# Designing a Minibinder for a Peptidyl-Prolyl Cis-Trans Isomerase

The starting design was a 77-residue minibinder that set its β-sheet and a helix against a peptidyl-prolyl cis-trans isomerase.

Target sequence: MTVVTTESGLKYEDLTEGSGAEARAGQTVSVHYTGWLTDGQKFDSSKDRNDPFAFVLGGGMVIKGWDEGVQGMKVGGVRRLTIPPQLGYGARGAGGVIPPNATLVFEVELLDV

Starting binder: MMEKVAIIELEILGKPIVLEIFKEGDQYLLFHKSKGEYSLLNVFENADEVRDFIKFYKELNPDFKLEASEEIKKILQ

Predicted complex (target, then binder):
């Protein structure tokens, strides 16, 4: 178990190491994910909808912590991301769901590249 | 409080995706609308970030469709 802290302040830990293709910026990826606040409150999950989410990595569809943190994952892997507010929803938070200055925890499973 | 300023339809990996952008103060919130539910994907701090996002996905996706407020239309010009 090794937690990496990057220069941006992002923390990540590979819970399961994937064996397939590696996700790189510019590629379209498909994931399942669950997100929590640091108090354990789940605020979103693609698994609850049974609906994998696809996006272009590095393209700005997702928060900065995801665009950085999903890079380097391999298909089949599960990575936990701990995302400080500046890489997430910032000082303002979002619409009463994400409080101001929230640190976010995600578990992201890379399904396809 | 939040004003919807754009609806985006595109296709990623053959899957139709509906995105909506709402303006709240001087920030823009990007939502994915799926099965009647909204998931917050990102927050843009200014109009330049919105423009860059839209232009990026428009160039990559031939099925990209945009319905935009006058504010968003000006940003894209």
């Amino acid at each position: 178990m090794t937690v990496v802290t990057t220069e941006s302040g992002l923390k990540y830990e590979d819970l399961t190491e994937g064996s397939g293709a590696e996700a790189r910026a510019g590629q379209t990826v498909s994931v399942h994910y669950t997100g929590w606040l640091t108090d354990g409150q789940k605020f979103d999950s693609s698994k609850d909808r049974n609906d994998p989410f696809a996006f272009v990595l590095g393209g700005g569809m997702v928060i900065k912590g995801w665009d950085e943190g999903v890079q380097g994952m391999k298909v089949g892997g599960v990575r936990r991301l701990t995302i400080p507010p500046q890489l997430g929803y910032g000082a303002r938070g979002a619409g009463g769901v994400i409080p101001p200055n929230a640190t976010l925890v995600f578990e992201v499973e890379l399904l396809d590249v | 409080m939040m004003e919807k300023v754009a609806i985006i339809e595109l296709e990623i990996l053959g899957k139709p995706i509906v995105l909506e952008i709402f303006k709240e103060g001087d920030q823009y919130l990007l939502f994915h609308k799926s099965k009647g539910e909204y998931s917050l994907l990102n927050v843009f701090e200014n109009a330049d970030e919105v423009r860059d996002f839209i232009k990026f996905y428009k160039e990559l996706n031939p099925d990209f469709k945009l319905e935009a407020s006058e504010e968003i239309k000006k940003i894209l010009q």

All structures and binding outcomes here were computed, not measured.

The binder's fourth strand made backbone hydrogen bonds to target Ile63 and Tyr89. Binder Leu30, Leu41, Phe53 and Tyr57 gathered around target Met61, while binder Lys15 and Ser34 engaged target Asp51. Each variant was built on, and compared with, the best design so far, called the baseline.

## 1. Tyr57Met

With Tyr57Met, predicted binding held steady. On the binder's helix, tyrosine had touched target Val56, Gly59 and Met61 and hydrogen-bonded to the Val56 backbone. Methionine kept only the packing against Val56, but new contacts elsewhere, including binder Leu19 with target Met61, may have compensated. The mutation was not kept.

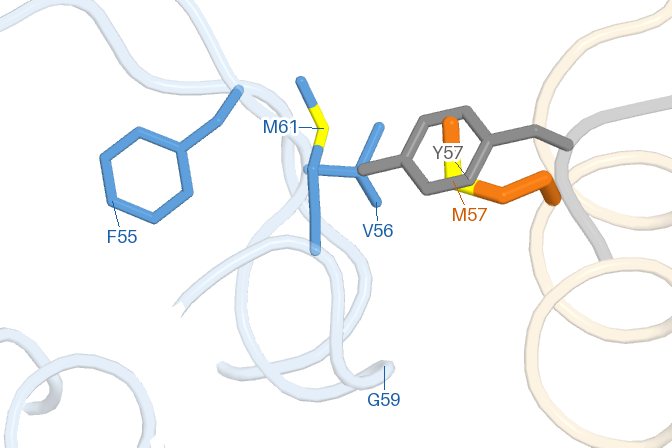
Tyr57Met beside target Phe55, Val56, Gly59 and Met61, with the old side chain gray, the new one orange and target residues blue. Throughout, dashed lines are the polar contacts of just the one model drawn; the text counts only contacts that most of the models share.

## 2. Asn42Glu

For Asn42Glu, the direction of predicted binding was upward. This fourth-strand position stayed against target Val62 but gave up hydrogen bonds to the Gly60 and Val62 backbones. Elsewhere, binder Ile12 and Leu13 gained contacts along target Thr28 to Ser30. The local changes did not explain the gain. This variant became the baseline.

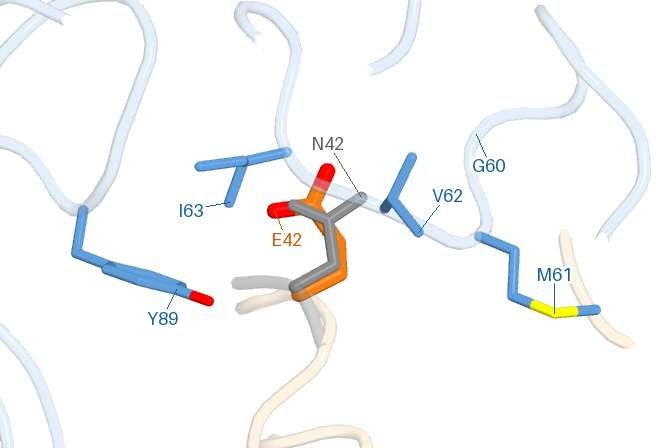
Asn42Glu with target Gly60 to Ile63 and Tyr89.

## 3. Gln27Ile

The modeled complex suggested that Gln27Ile loosened binding. Both side chains lay against target Arg92 from the third strand, but neighboring binder Asp26 lost its salt bridge to that arginine. A branched hydrocarbon may have been a poor neighbor for the charged group. Gln27 stayed.

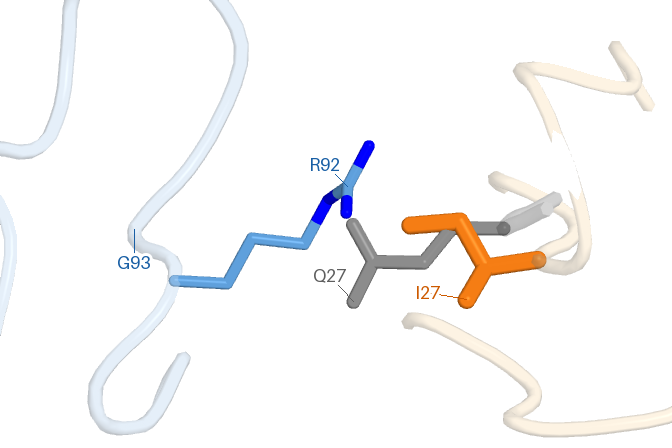
Gln27Ile beside target Arg92 and Gly93.

## 4. Leu13Lys/His32Arg/Asn61Phe

Introducing Leu13Lys/His32Arg/Asn61Phe improved predicted binding. In a binder loop, Lys13 retained leucine's contacts with target Thr28 and Val29, adding a salt bridge to Asp112 and a hydrogen bond to the Val113 backbone. Lysine can do both jobs because its charge tips a long hydrocarbon stem.

On the third strand, Arg32 still touched target Phe53 and now bonded to Asp51 and the Pro52 backbone, despite the like charge of target Arg49 nearby. Binder Phe61 reached target Val56 from a previously unengaged loop position. Credit could not be divided, and all three were carried forward.

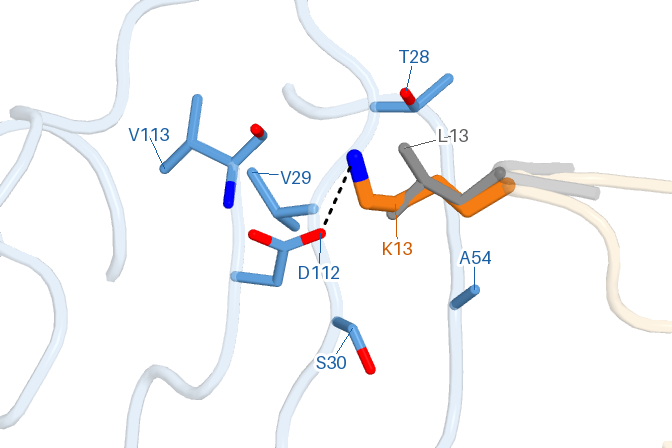
Leu13Lys among target Thr28, Val29, Ser30, Asp112 and Val113.

## 5. Ile12Val/Gln27Tyr

Where Ile12Val/Gln27Tyr was made, predicted affinity slipped. The shorter valine on the first strand still met target Thr28, Ala54 and Phe55 but no longer reached Met61. Binder Tyr27 touched target Arg92 without glutamine's hydrogen bond, and binder Asp26 lost its salt bridge. Either mutation could have been responsible, and neither was kept.

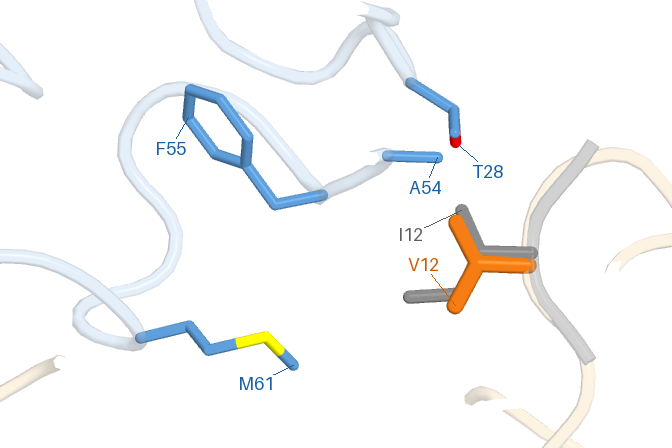
Ile12Val with target Thr28, Ala54, Phe55 and Met61.

## 6. Arg32His/Tyr57Arg

With Arg32His/Tyr57Arg introduced, computed affinity fell sharply. Binder His32 kept only the contact with target Phe53. Binder Arg57 preserved a hydrogen bond to the target Gly59 backbone but lost tyrosine's packing against Val56, Gly59 and Met61. Replacing a ring with a charge at this nonpolar patch was plausibly costly. The baseline stood.

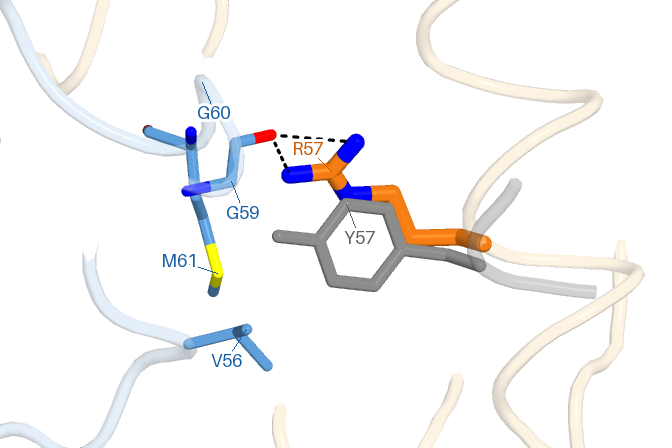
Tyr57Arg facing target Val56, Gly59, Gly60 and Met61.

## 7. Glu37Arg/Leu40Ser

With Glu37Arg/Leu40Ser, predicted binding improved. Both positions lay on the fourth strand. Ser40 traded leucine's packing against target Tyr89 and Ala94 for a side-chain hydrogen bond to Tyr89, which the backbones of binder Leu41 and Glu42 now also engaged. The smaller residue may have let the strand settle closer. Binder Arg37 touched target Arg49 as glutamate had, leaving its contribution unclear. Both mutations entered the baseline.

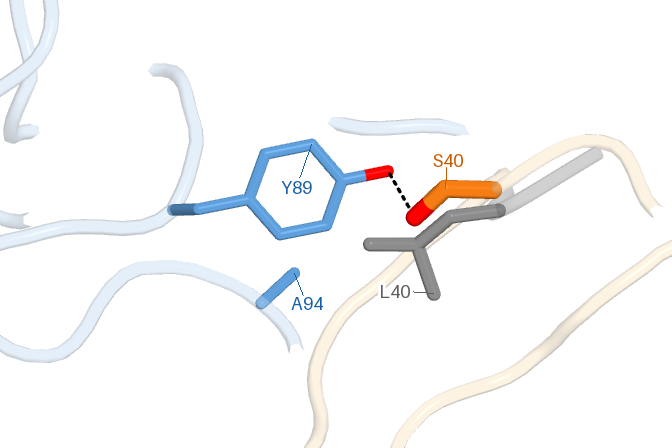
Leu40Ser beside target Tyr89 and Ala94.

## 8. Ser34Leu/Phe61Trp

For Ser34Leu/Phe61Trp, predicted binding moved steeply downward. Leucine on the third strand could not supply serine's hydrogen bond to target Asp51 and leaned on Arg49 instead. Binder Trp61 still touched target Val56, but binder Ile12 lost target Thr28 and Phe55. The missing bond, the bulkier ring or both may have mattered. The pair was discarded.

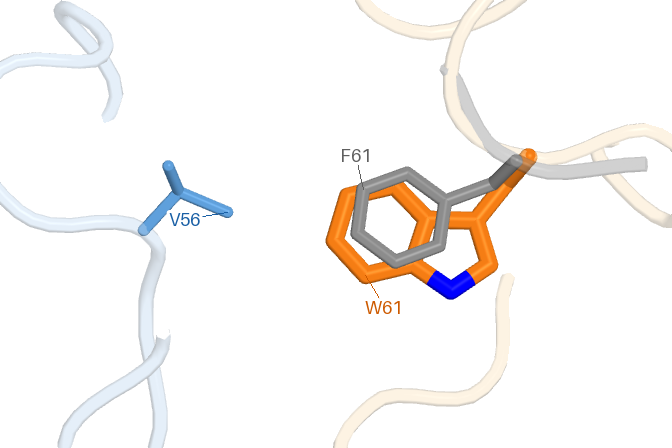
Phe61Trp next to target Val56.

## 9. Gln27Thr/Glu42Arg

The modeled complex suggested that Gln27Thr/Glu42Arg left binding about the same. Binder Thr27 stayed against target Arg92 but lost a hydrogen bond to the Gly93 backbone. Binder Arg42 added a bond to the target Gly60 backbone and contacts with Met61 and Ile63. These changes may have cancelled, or mattered little. Neither was adopted.

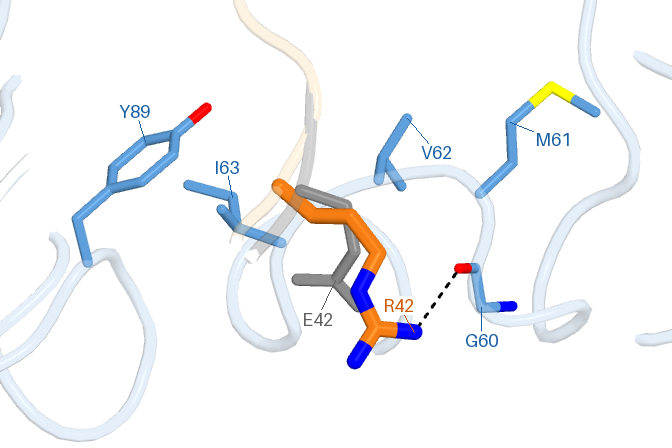
Glu42Arg with target Gly60 to Ile63 and Tyr89.

## 10. Lys13Tyr/Ser40Thr/Leu41Lys

Introducing Lys13Tyr/Ser40Thr/Leu41Lys brought a large decline in predicted binding. Binder Tyr13 covered more surface but forfeited the salt bridge to target Asp112, and binder Thr40 lost the bonds to target Tyr89. Binder Leu41 had rested against target Phe53 and Met61, its backbone bonded to Ile63 and Tyr89. Lysine abandoned all of this and lay by the like-charged target Arg92, suggesting that the fourth strand had lost its anchor. The baseline was retained.

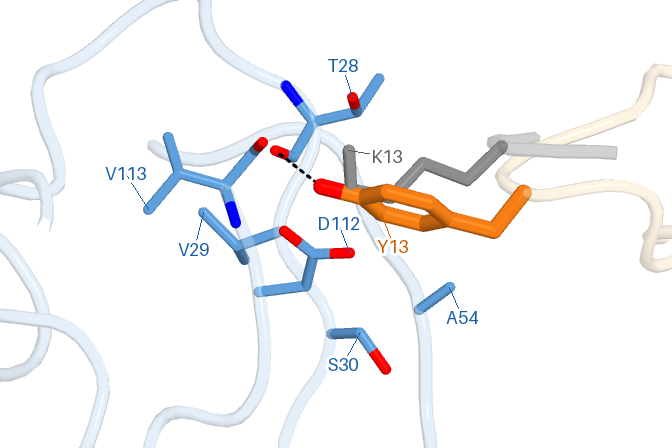
Lys13Tyr among target Thr28, Val29, Ser30, Asp112 and Val113.

## 11. Gln27Asp/Glu42Arg

Where Gln27Asp/Glu42Arg was made, predicted affinity was preserved. Binder Asp27 exchanged the hydrogen bond to target Gly93 for a salt bridge with Arg92. Binder Arg42 reached target Gly60, Met61 and Ile63 but lost Val62 and the backbone bond to Tyr89. The new charge pairing brought no evident net benefit, and the variant was set aside.

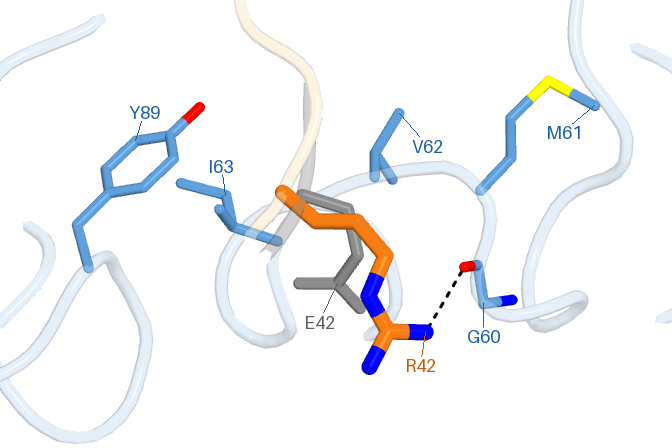
Glu42Arg alongside target Gly60 to Ile63 and Tyr89.

## 12. Asp26Glu/Tyr57Leu

With Asp26Glu/Tyr57Leu introduced, computed affinity fell sharply. Binder loop residue Asp26 had only grazed target Arg92, and glutamate found no stable partner. Binder Leu57 kept target Met61 but lost Val56 and Gly59, including the hydrogen bond. These more extensive losses made position 57 the likelier cause, although it was not isolated. Both mutations were dropped.

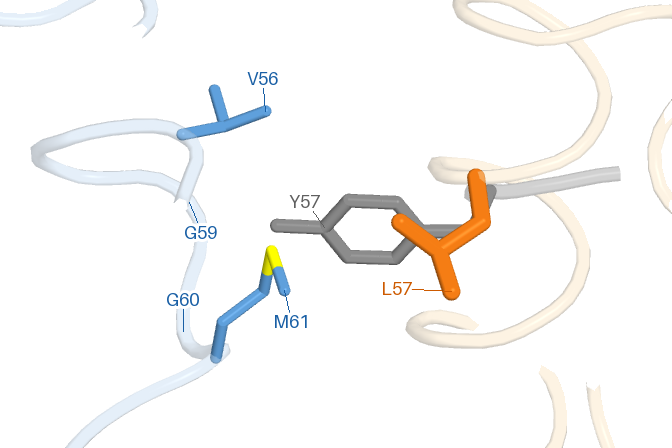
Tyr57Leu facing target Val56, Gly59, Gly60 and Met61.

## 13. Ser39Thr/Phe44Tyr

With Ser39Thr/Phe44Tyr, predicted binding weakened. On the fourth strand, Ser39 had hydrogen-bonded to target Tyr33, Asp44 and Arg49. Threonine only brushed them, perhaps because its extra methyl group displaced the hydroxyl. Binder Tyr44 gained a bond to the backbone of target Gly60, which phenylalanine had scarcely reached, but the pair was not kept.

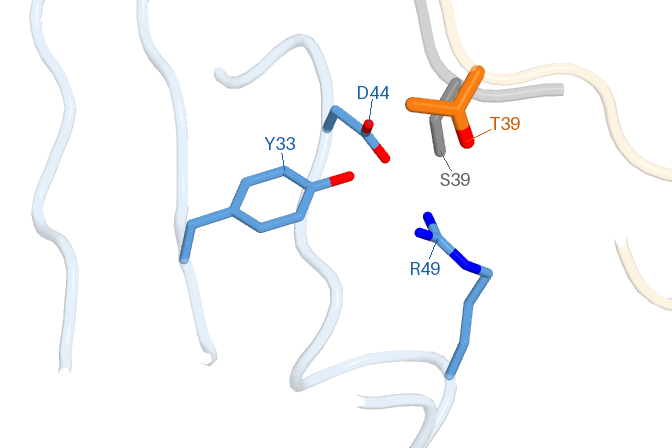
Ser39Thr among target Tyr33, Asp44 and Arg49.

## 14. Glu42Lys/Tyr57Gln

For Glu42Lys/Tyr57Gln, the direction of predicted binding was downward. Binder Lys42 gained target Gly60 and Ile63 but lost its backbone bond to Tyr89. Binder Gln57 touched only target Met61, from which binder Leu30 and Leu41 disengaged. Thinner packing on this nonpolar patch was a plausible cause. The baseline stood.

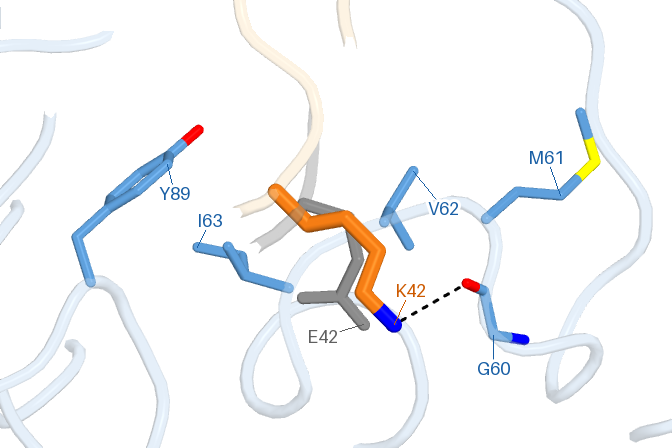
Glu42Lys with target Gly60 to Ile63 and Tyr89.

## 15. Leu30Phe/Arg32Ala/Phe44Met

The modeled complex suggested that Leu30Phe/Arg32Ala/Phe44Met greatly loosened binding. On the third strand, Phe30 touched target Gly60 as well as Met61, while Ala32 left target Asp51, Pro52 and Phe53 for Met61. Binder Met44 made no lasting contact. The whole binder shifted, possibly because bulk had been redistributed across its sheet. None of the mutations was retained.

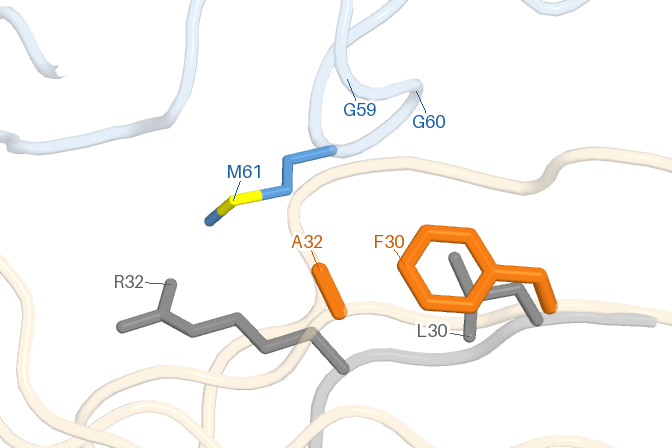
Arg32Ala and Leu30Phe near target Gly59, Gly60 and Met61, with the old binder laid onto the new pose.

## 16. Arg32Leu/Ser34Asn

Introducing Arg32Leu/Ser34Asn produced no real shift in predicted binding. Binder Leu32 kept target Phe53, shedding both the bonds to Asp51 and Pro52 and the like-charge approach to Arg49. Binder Asn34 preserved serine's hydrogen bond to target Asp51. Arginine's polar contacts thus seemed dispensable here. The baseline was unchanged.

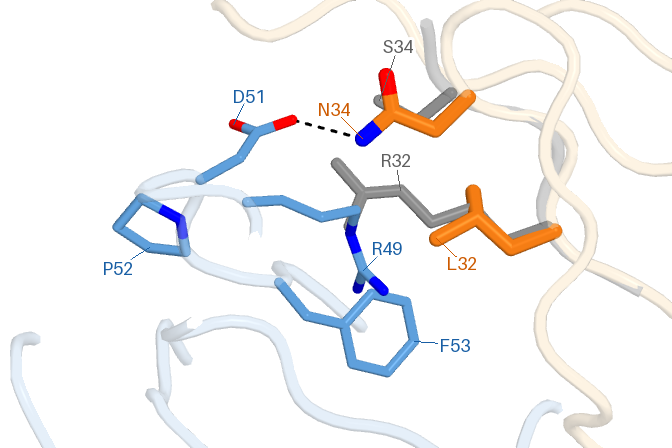
Arg32Leu and Ser34Asn beside target Arg49, Asp51, Pro52 and Phe53.

## 17. Ile12Leu/Leu19Tyr/Lys35Ile

Where Ile12Leu/Leu19Tyr/Lys35Ile was made, predicted affinity dropped steeply. Binder Ile12 and second-strand Leu19 had both touched target Met61, while loop residue Lys35 had skimmed target Arg49 to Asp51. The variant could not be placed reliably on the target, so crowding near Met61 remained only a guess. It was discarded.

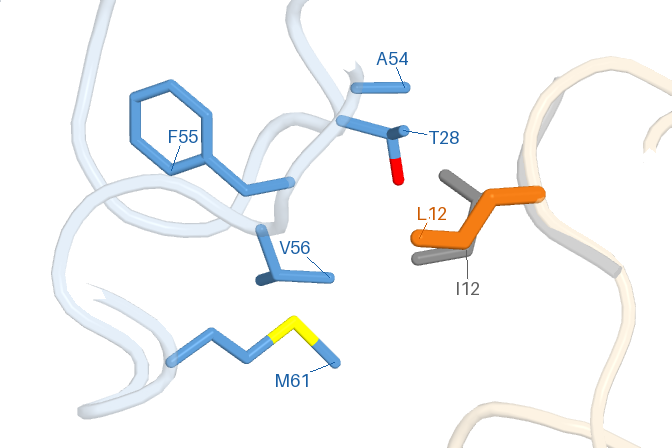
Ile12Leu with target Thr28, Ala54, Phe55, Val56 and Met61.

## 18. Arg32His

With Arg32His introduced, computed affinity held steady. Histidine kept the contact with target Phe53 and lost the bonds to Asp51 and Pro52, perhaps offset by relief from Arg49 repulsion. This pointed to Tyr57Arg as the main liability in variant 6, although that baseline differed. Binder Arg32 stayed.

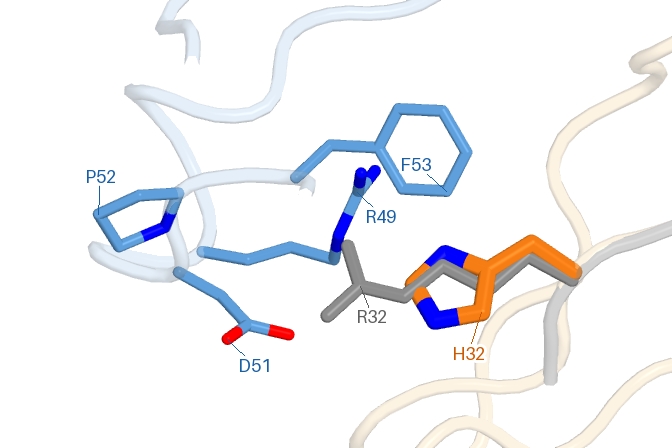
Arg32His beside target Arg49, Asp51, Pro52 and Phe53.

## The resulting design

Variant 7 was the best overall, with far better predicted binding than the start and a confidently modeled interface. It carried Leu13Lys/His32Arg/Glu37Arg/Leu40Ser/Asn42Glu/Asn61Phe.

Final binder: MMEKVAIIELEIKGKPIVLEIFKEGDQYLLFRKSKGRYSSLEVFENADEVRDFIKFYKELFPDFKLEASEEIKKILQ

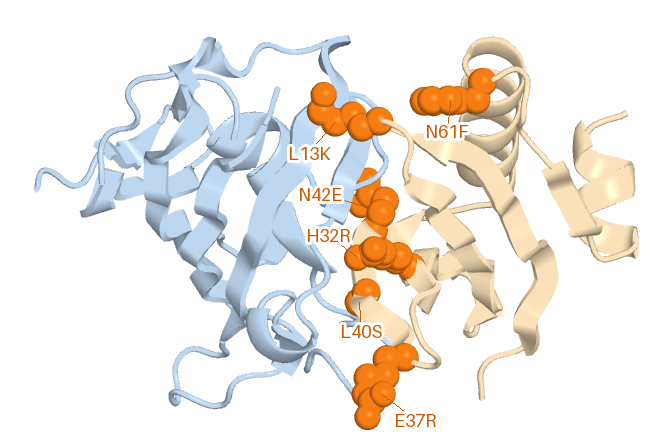
The final complex, with the target pale blue, the binder pale orange and side chains differing from the start as orange spheres.

## What this target wanted from a binder

The predictions favored a nonpolar cradle for target Met61, built from binder Ile12, Leu19, Leu30, Leu41, Phe53 and Tyr57, with binder Phe61 against target Val56. Position 57 seemed to need Val56 too: methionine kept that contact and was tolerated in the starting design, whereas variants containing arginine, leucine or glutamine lost it and fared worse.

Around this core, they favored well-placed polar groups: binder Ser39 for target Tyr33, Asp44 and Arg49, binder Ser40 and the adjoining backbone for target Tyr89, binder Lys13 for target Asp112, and serine or asparagine at binder position 34 for target Asp51.

Other binder positions were more permissive. Position 32 accepted arginine, histidine or leucine, all reaching target Phe53. Position 42 did better with glutamate than asparagine and tolerated arginine in combination, while position 27 appeared to suit glutamine or smaller polar residues.

The predictions argued against charge at binder positions 41 and 57, reshaping the cradle, and enlarging Ser39 or Ser40, although these warnings came from combined mutations and remained inferences.